# Nanobody interface changes against a FlgD/Vpr Ig-like domain

The target was a bacterial FlgD/Vpr Ig-like domain-containing protein.

Target sequence: MERTGEYAVRPARHRLYQNSPNPFNEKTTIRFEIPQTGLVSLCIYNVSGQLLRELMHGYRNAGCYRVTWDGRDSLGRSVASGVYFYSLKATGYRETRKMVLLR

Starting nanobody, numbered sequentially along the chain: QVQLQESGGGLVQAGGSLRLSCAASGGVSSIASMAWFRQAPGKAREFAAGIRVITERTDYEDSVKGRFTISRDNAKNTMYLQMNSLKPEDTAVYYCAASRGFGDRGLLKEENYDYWGKGTQVTVSS

In silico complex, binder last:
Amino acid sequence: MERTGEYAVRPARHRLYQNSPNPFNEKTTIRFEIPQTGLVSLCIYNVSGQLLRELMHGYRNAGCYRVTWDGRDSLGRSVASGVYFYSLKATGYRETRKMVLLR
Amino acid sequence: QVQLQESGGGLVQAGGSLRLSCAASGGVSSIASMAWFRQAPGKAREFAAGIRVITERTDYEDSVKGRFTISRDNAKNTMYLQMNSLKPEDTAVYYCAASRGFGDRGLLKEENYDYWGKGTQVTVSS
């Protein structure tokens, strides 16, 4: 994985990108930008709103991030093909986007 | 440096209730999660309950589900553990812990916690 943490460049604003590839069959990359240091959460949910995975949960420097999801829940089990959501929360910012897993 | 101070421990009869408090001070803006761990006599310290600051989601050890409730007052940077229907098996030193963050494996692992209180004794008599 080229980068799973912060970049040196400080972004001007929050941004959550569409995951790539999408649809995906094994893993996908989620990119986002945080303009200020603070608490950050990036979580995966199913269509019922159940939390499947916490990809990031903690105090993070301002920067640009890439995080990979391998289509597995917090217990390491593969999830079924379907629609999933990823949600970024940071200080004063919340955005959720949809992704599609096709096996 | 984050400092954690537990209070509210004591002696209580089986079936009774106690409320533990953990006040955080210092660099509290970096705390992503807080938890209660407990250590019974002669046993390893084990996760009891935890809460995520950002999402407010909680997790509980199976033996305390339905009896213990974790909560947090963001304005006071204080975490609480309401313990109801106490059993002699709940006798332990209860430790407050706080984490700057962790990966997928969540609240349960002791090694993910950066800051620890000194502990407060809870004794449940039969």

Every structure and binding outcome here came from prediction, and nothing was measured.

## CDR1 and the neighboring loops at target residues 57–59

The first mutant, Ala32Asn/Thr55Leu, was computed to be strongly unfavorable. Binder Ala32 in CDR1 had rested against target Gly58 and made a backbone hydrogen bond to target His57, while Thr55 in CDR2 only grazed target Ser41 and Lys89. The mutant could not be placed reliably. Crowding near the target backbone was one possible cause, but the two changes could not be separated.

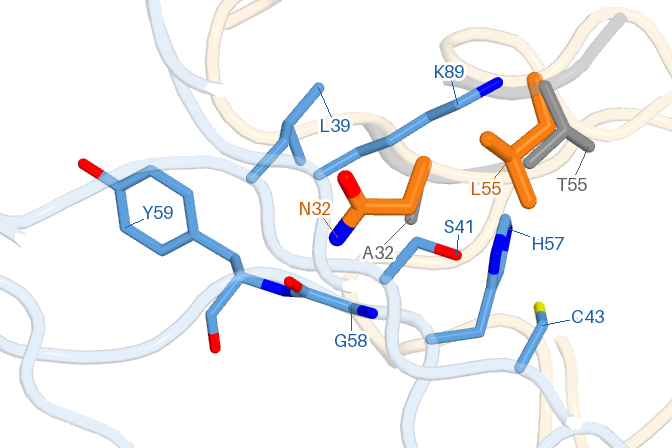
Ala32Asn/Thr55Leu laid onto the earlier pose near target Ser41, His57, Gly58 and Lys89, with old side chains gray, new ones orange and target residues blue. Only one of the repeated predictions is pictured each time, with dashes for its possible hydrogen bonds; the text counts only contacts that most of the models share.

Arg100Ser in CDR3 had lower predicted affinity than the starting design. Binder Arg100 had shared a backbone-to-backbone hydrogen bond with target Tyr59, and with serine the binding mode became uncertain. Serine offers the same backbone groups, so the arginine side chain may have helped hold the loop in shape.

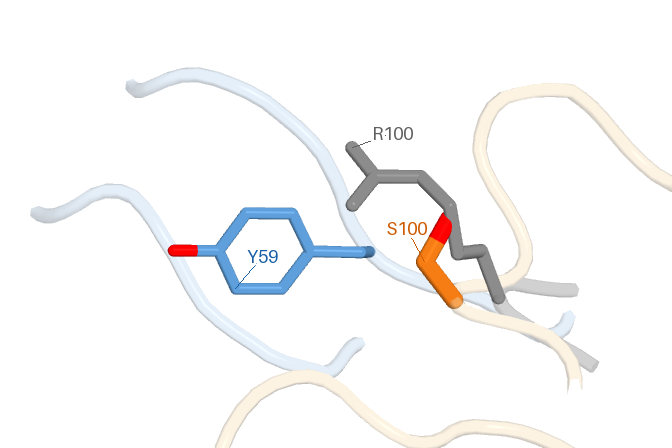
Arg100Ser beside target Tyr59.

Ala32Tyr/Phe102Asn was far inferior by the score, leaving the starting sequence as the working design. Both original binder residues had made backbone hydrogen bonds with target His57, and no dependable pose emerged for their replacements. A tyrosine ring may not have fitted where alanine met target Gly58, although making CDR3 position 102 polar could also have mattered.

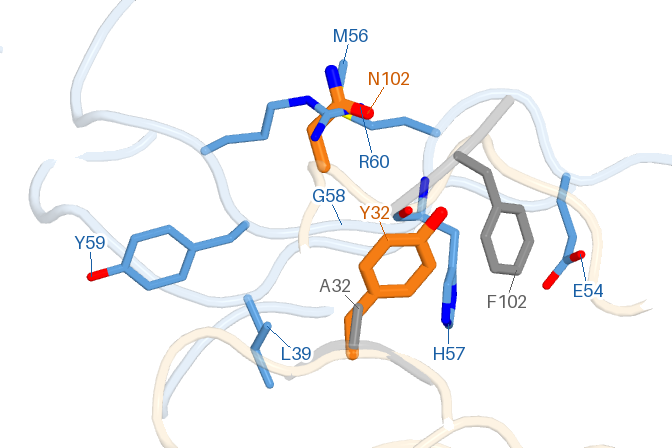
Ala32Tyr/Phe102Asn laid onto the earlier pose, with target His57, Gly58, Tyr59 and Arg60.

## The CDR2 rim and CDR3 near target Arg53 and Glu54

Val53Phe/Gly103Lys was favored by the calculation and became the working design. Binder Val53 had brushed target Leu39 and His57, whereas phenylalanine brushed only His57. Lys103 kept glycine's slight contact with target Glu54 and added equally slight ones with Glu2 and Leu55. Nearby, binder Ile54 gained a backbone hydrogen bond to target Lys89. A positive charge near two glutamates may have helped, as may a small adjustment of CDR2, but neither change was tested alone.

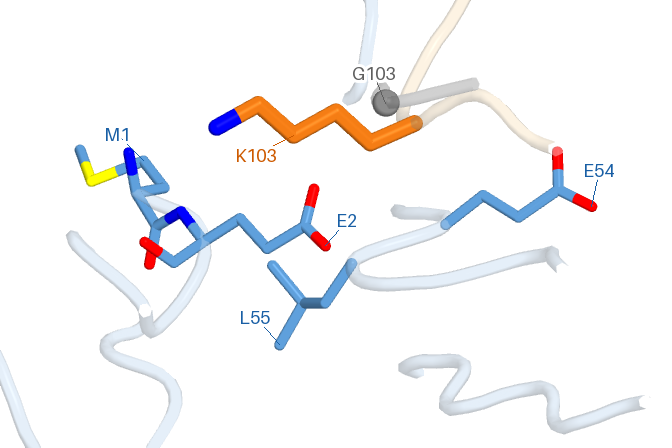
Gly103Lys with target Met1, Glu2, Glu54 and Leu55.

On that background, Phe53Asp was predicted to be very harmful. The binder's phenylalanine had hardly touched target His57, yet aspartate left the complex without a reliable pose. So small a contact did not explain the result, though a charged residue might have disturbed the packing of CDR2 itself.

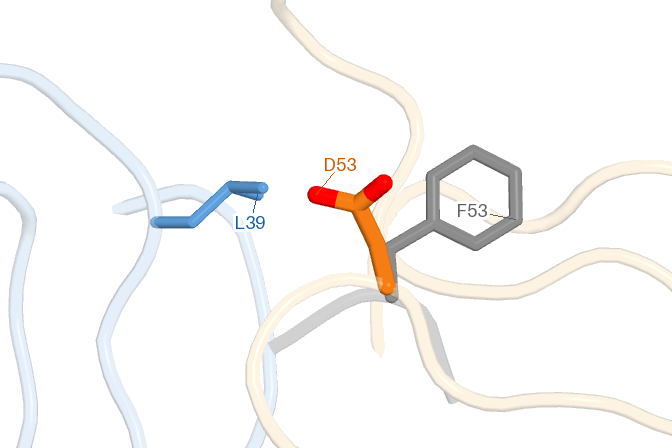
Phe53Asp near target Leu39.

Gly101His/Asp104Ser gave much lower predicted affinity. Binder Gly101 had lightly touched target His57 and Gly58. Asp104 had lain against target Arg53, formed a salt bridge with it and paired its backbone with that of target Glu54. The mutant's placement was uncertain, and either the lost charge or the added bulk at a glycine position could have been responsible.

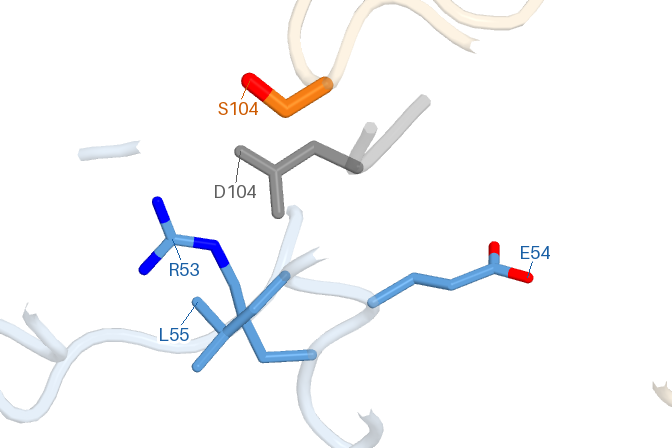
Asp104Ser laid onto the earlier pose, with target Arg53, Glu54 and Leu55.

The single change Asp104Asn was disfavored by the calculation. Asparagine retained the backbone bond with target Glu54, but a hydrogen bond to target Arg53 replaced the salt bridge and packing. Because the two side chains are nearly the same size, this suggested that the negative charge was useful in this pose.

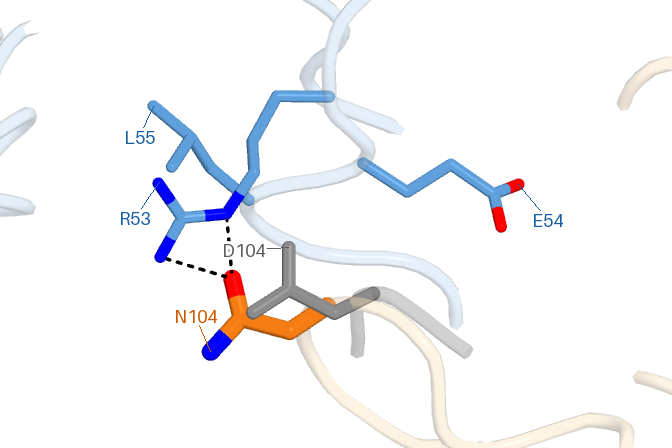
Asp104Asn beside target Arg53, Glu54 and Leu55.

## CDR1 and CDR2 over the target's strands

Ala32Leu/Phe53Tyr was computed to be highly unfavorable. Binder Ala32 had contacted target His57 and Gly58, with Phe53 just reaching His57, and the mutant gave no trustworthy arrangement. Leucine may have been too large for the alanine site, though the new hydroxyl at position 53 could not be ruled out.

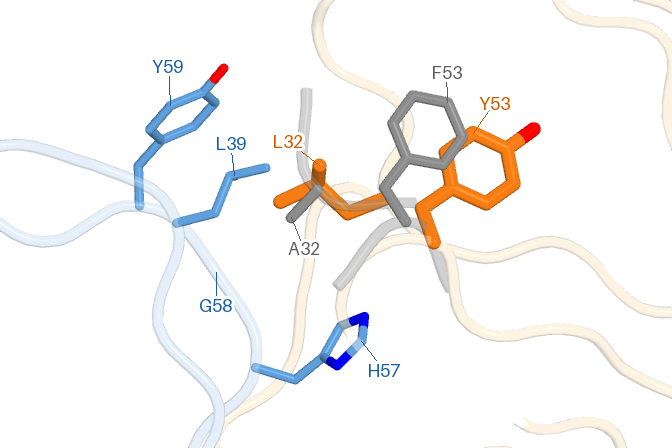
Ala32Leu/Phe53Tyr with target Leu39, His57, Gly58 and Tyr59.

With Ile54Leu/Arg57Tyr, both in CDR2, predicted affinity was lower. Binder Ile54 had nestled against target Leu39, Val40, Ser41, His57 and Lys89. Leucine kept most of these and reached Ala90, but lost the His57 contact and the backbone bond to Lys89. Binder Tyr57 preserved arginine's contact with target Leu51 and added packing and a hydrogen bond with target Tyr45. Binder Ala32 and Phe102 also gained packing against target His57 and Glu54, respectively. The additions did not improve the design, perhaps because isoleucine's particular fit mattered more.

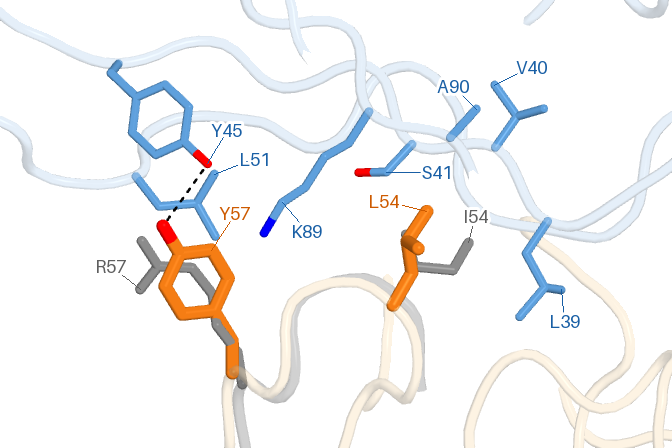
Ile54Leu/Arg57Tyr with target Leu39, Val40, Ser41, Tyr45, Leu51, Lys89 and Ala90.

Ile54Tyr alone was strongly disfavored by the calculation. Isoleucine's packing across the target strands and its backbone bond to target Lys89 gave way to an uncertain pose. The site probably suited a compact aliphatic side chain better than a long aromatic one with a polar tip.

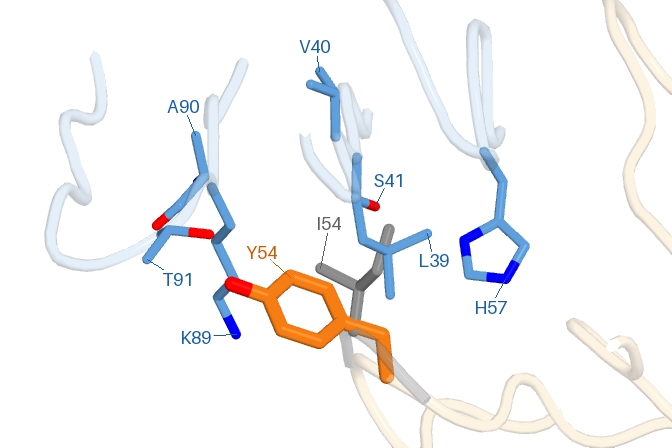
Ile54Tyr among target Leu39, Val40, Ser41, His57 and Lys89.

By the score, Phe53Trp was inferior to the working design. Tryptophan skimmed target His57 much as phenylalanine had, but binder Arg105 in CDR3 lost its packing against target Ser74. The larger ring may have acted indirectly, by altering how the loops sat.

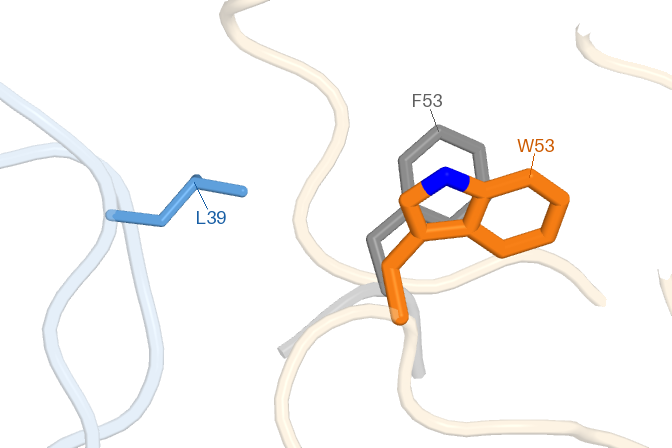
Phe53Trp near target Leu39.

The CDR1 pair Ser29Asp/Ala32Val was predicted to be severely harmful. Binder Ser29 had made only glancing contact with target Leu39 and Tyr59, while Ala32 sat closely against target Gly58 and bonded to His57. No reliable pose remained. Even valine may have been too bulky there, although the new charge at position 29 was another candidate.

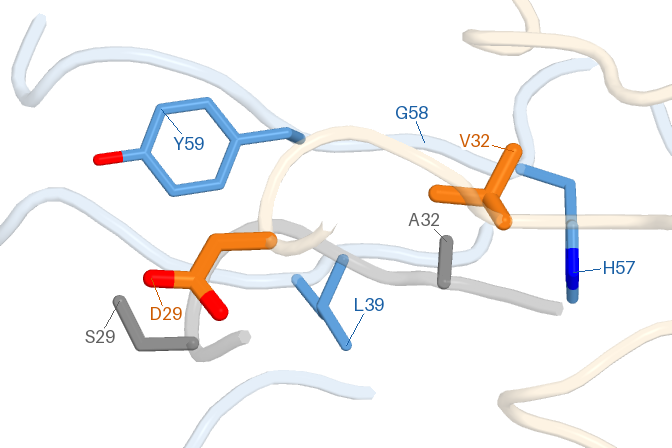
Ser29Asp/Ala32Val with target Leu39, His57, Gly58 and Tyr59.

## CDR3 and CDR2 along target residues 54–60

For Ile54Val/Gly101Pro, predicted affinity was far lower. Binder Ile54 had covered the patch around target Leu39, Gly101 had lain lightly beside target His57 and Gly58, and the mutant could not be positioned with confidence. Valine removes a carbon from the packing surface, while proline restricts the backbone and removes its amide hydrogen. Either might have caused the loss.

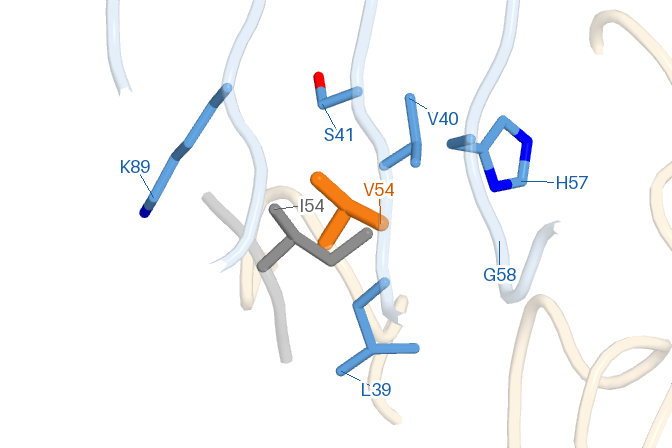
Ile54Val among target Leu39, Val40, Ser41, His57 and Lys89.

Phe102Leu was computed to be favorable and was carried into the working design. Binder Phe102 had packed against target His57 and shared a backbone hydrogen bond with it. Leucine leaned on target Tyr59 instead, and the pose shifted. Binder Ile54 gained a backbone bond to target His57, while Thr55 gained packing and a hydrogen bond with target Glu54.

The shift cost the backbone bonds from binder Ala32 to target His57 and from binder Ile54 to target Lys89, along with the salt bridge between binder Asp104 and target Arg53. The smaller hydrophobic side chain apparently allowed a better overall seating that outweighed these losses.

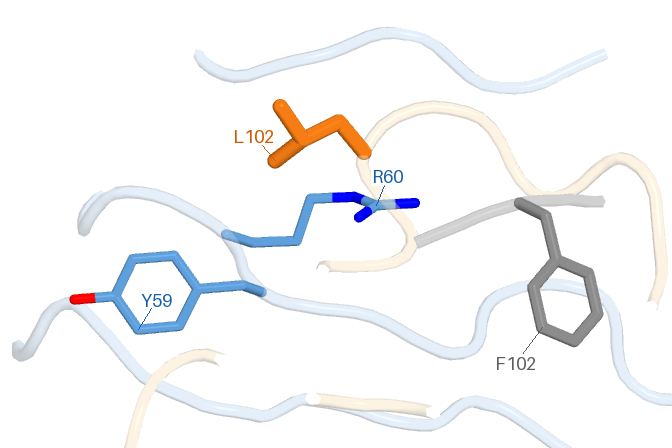
Phe102Leu near target Tyr59 and Arg60, with the old binder laid onto the new pose.

Against this new working design, Ala32Leu/Ile54Val was greatly inferior by the score. Binder Ala32 had still rested on target Gly58, and Ile54 on target Leu39, Val40, Ser41 and His57. The mutant had no dependable pose, plausibly because one site was overfilled and the other underfilled, though neither effect was isolated.

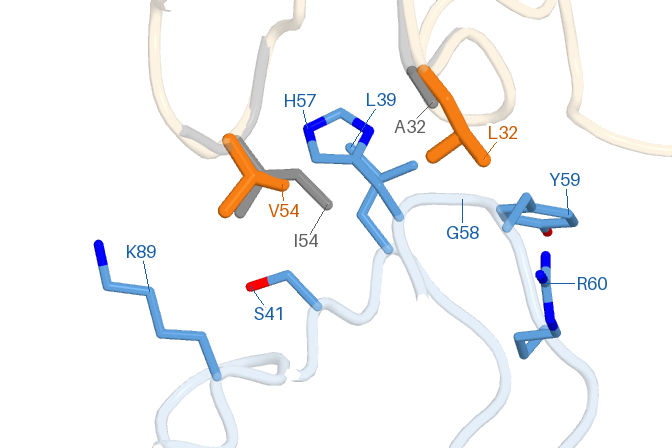
Ala32Leu/Ile54Val laid onto the earlier pose, with target Leu39, Ser41, His57 and Gly58.

Thr55Ala was predicted to be very harmful. Alanine kept the backbone bond to target His57 but lost threonine's hydrogen bond to target Glu54 and its packing against both residues. A binder position that had been peripheral at the start thus appeared to matter greatly in the shifted pose, probably through both its hydroxyl and its shape.

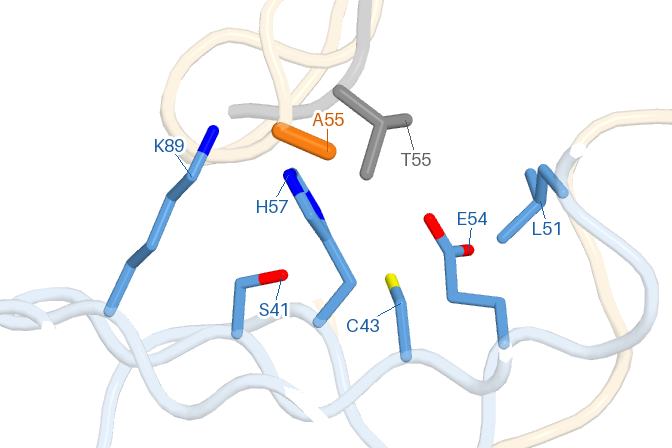
Thr55Ala with target Ser41, Cys43, Glu54 and His57.

## The interface as a whole

The best design carried Val53Phe/Phe102Leu/Gly103Lys. It was far superior to the start by the score, and its predicted interface was moderately confident.

Final sequence: QVQLQESGGGLVQAGGSLRLSCAASGGVSSIASMAWFRQAPGKAREFAAGIRFITERTDYEDSVKGRFTISRDNAKNTMYLQMNSLKPEDTAVYYCAASRGLKDRGLLKEENYDYWGKGTQVTVSS

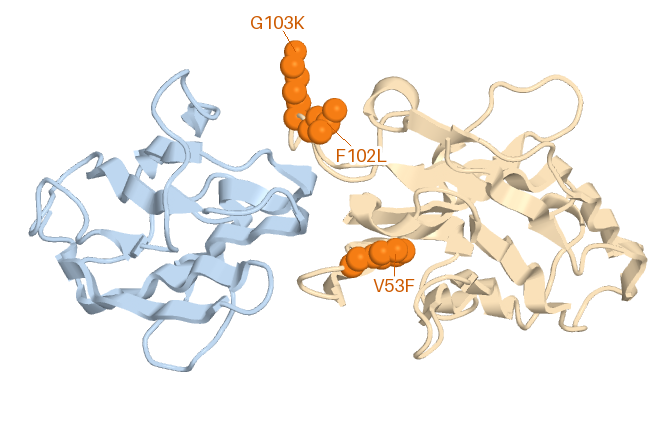
The whole final complex, with the target pale blue, the binder pale orange and side chains that differ from the start as orange spheres.

The predictions favored a binder that gripped the target's strands with CDR2. Binder Arg52 supplied a positive charge for target Glu54, Ile54 laid a branched hydrophobic side chain over target residues 39–41 and His57, and Thr55 offered a small hydrogen-bonding group to target Glu54. In CDR1, the small Ser30 and Ala32 fitted against target Tyr59 and Gly58. In CDR3, Arg100 and Gly101 made backbone bonds to target Tyr59 and Arg60, and leucine was preferred to phenylalanine at 102. Binder Phe53 and Lys103 were favored as a pair.

The predictions argued against tyrosine at binder position 54, alanine at 55, aspartate or tryptophan at 53, and serine at 100. Neutralizing Asp104 was also disfavored, although that was tested only before the pose shifted. Every mutant that enlarged Ala32 or Gly101 fared much worse, always alongside a second change, so keeping both small was the cautious reading of the predictions.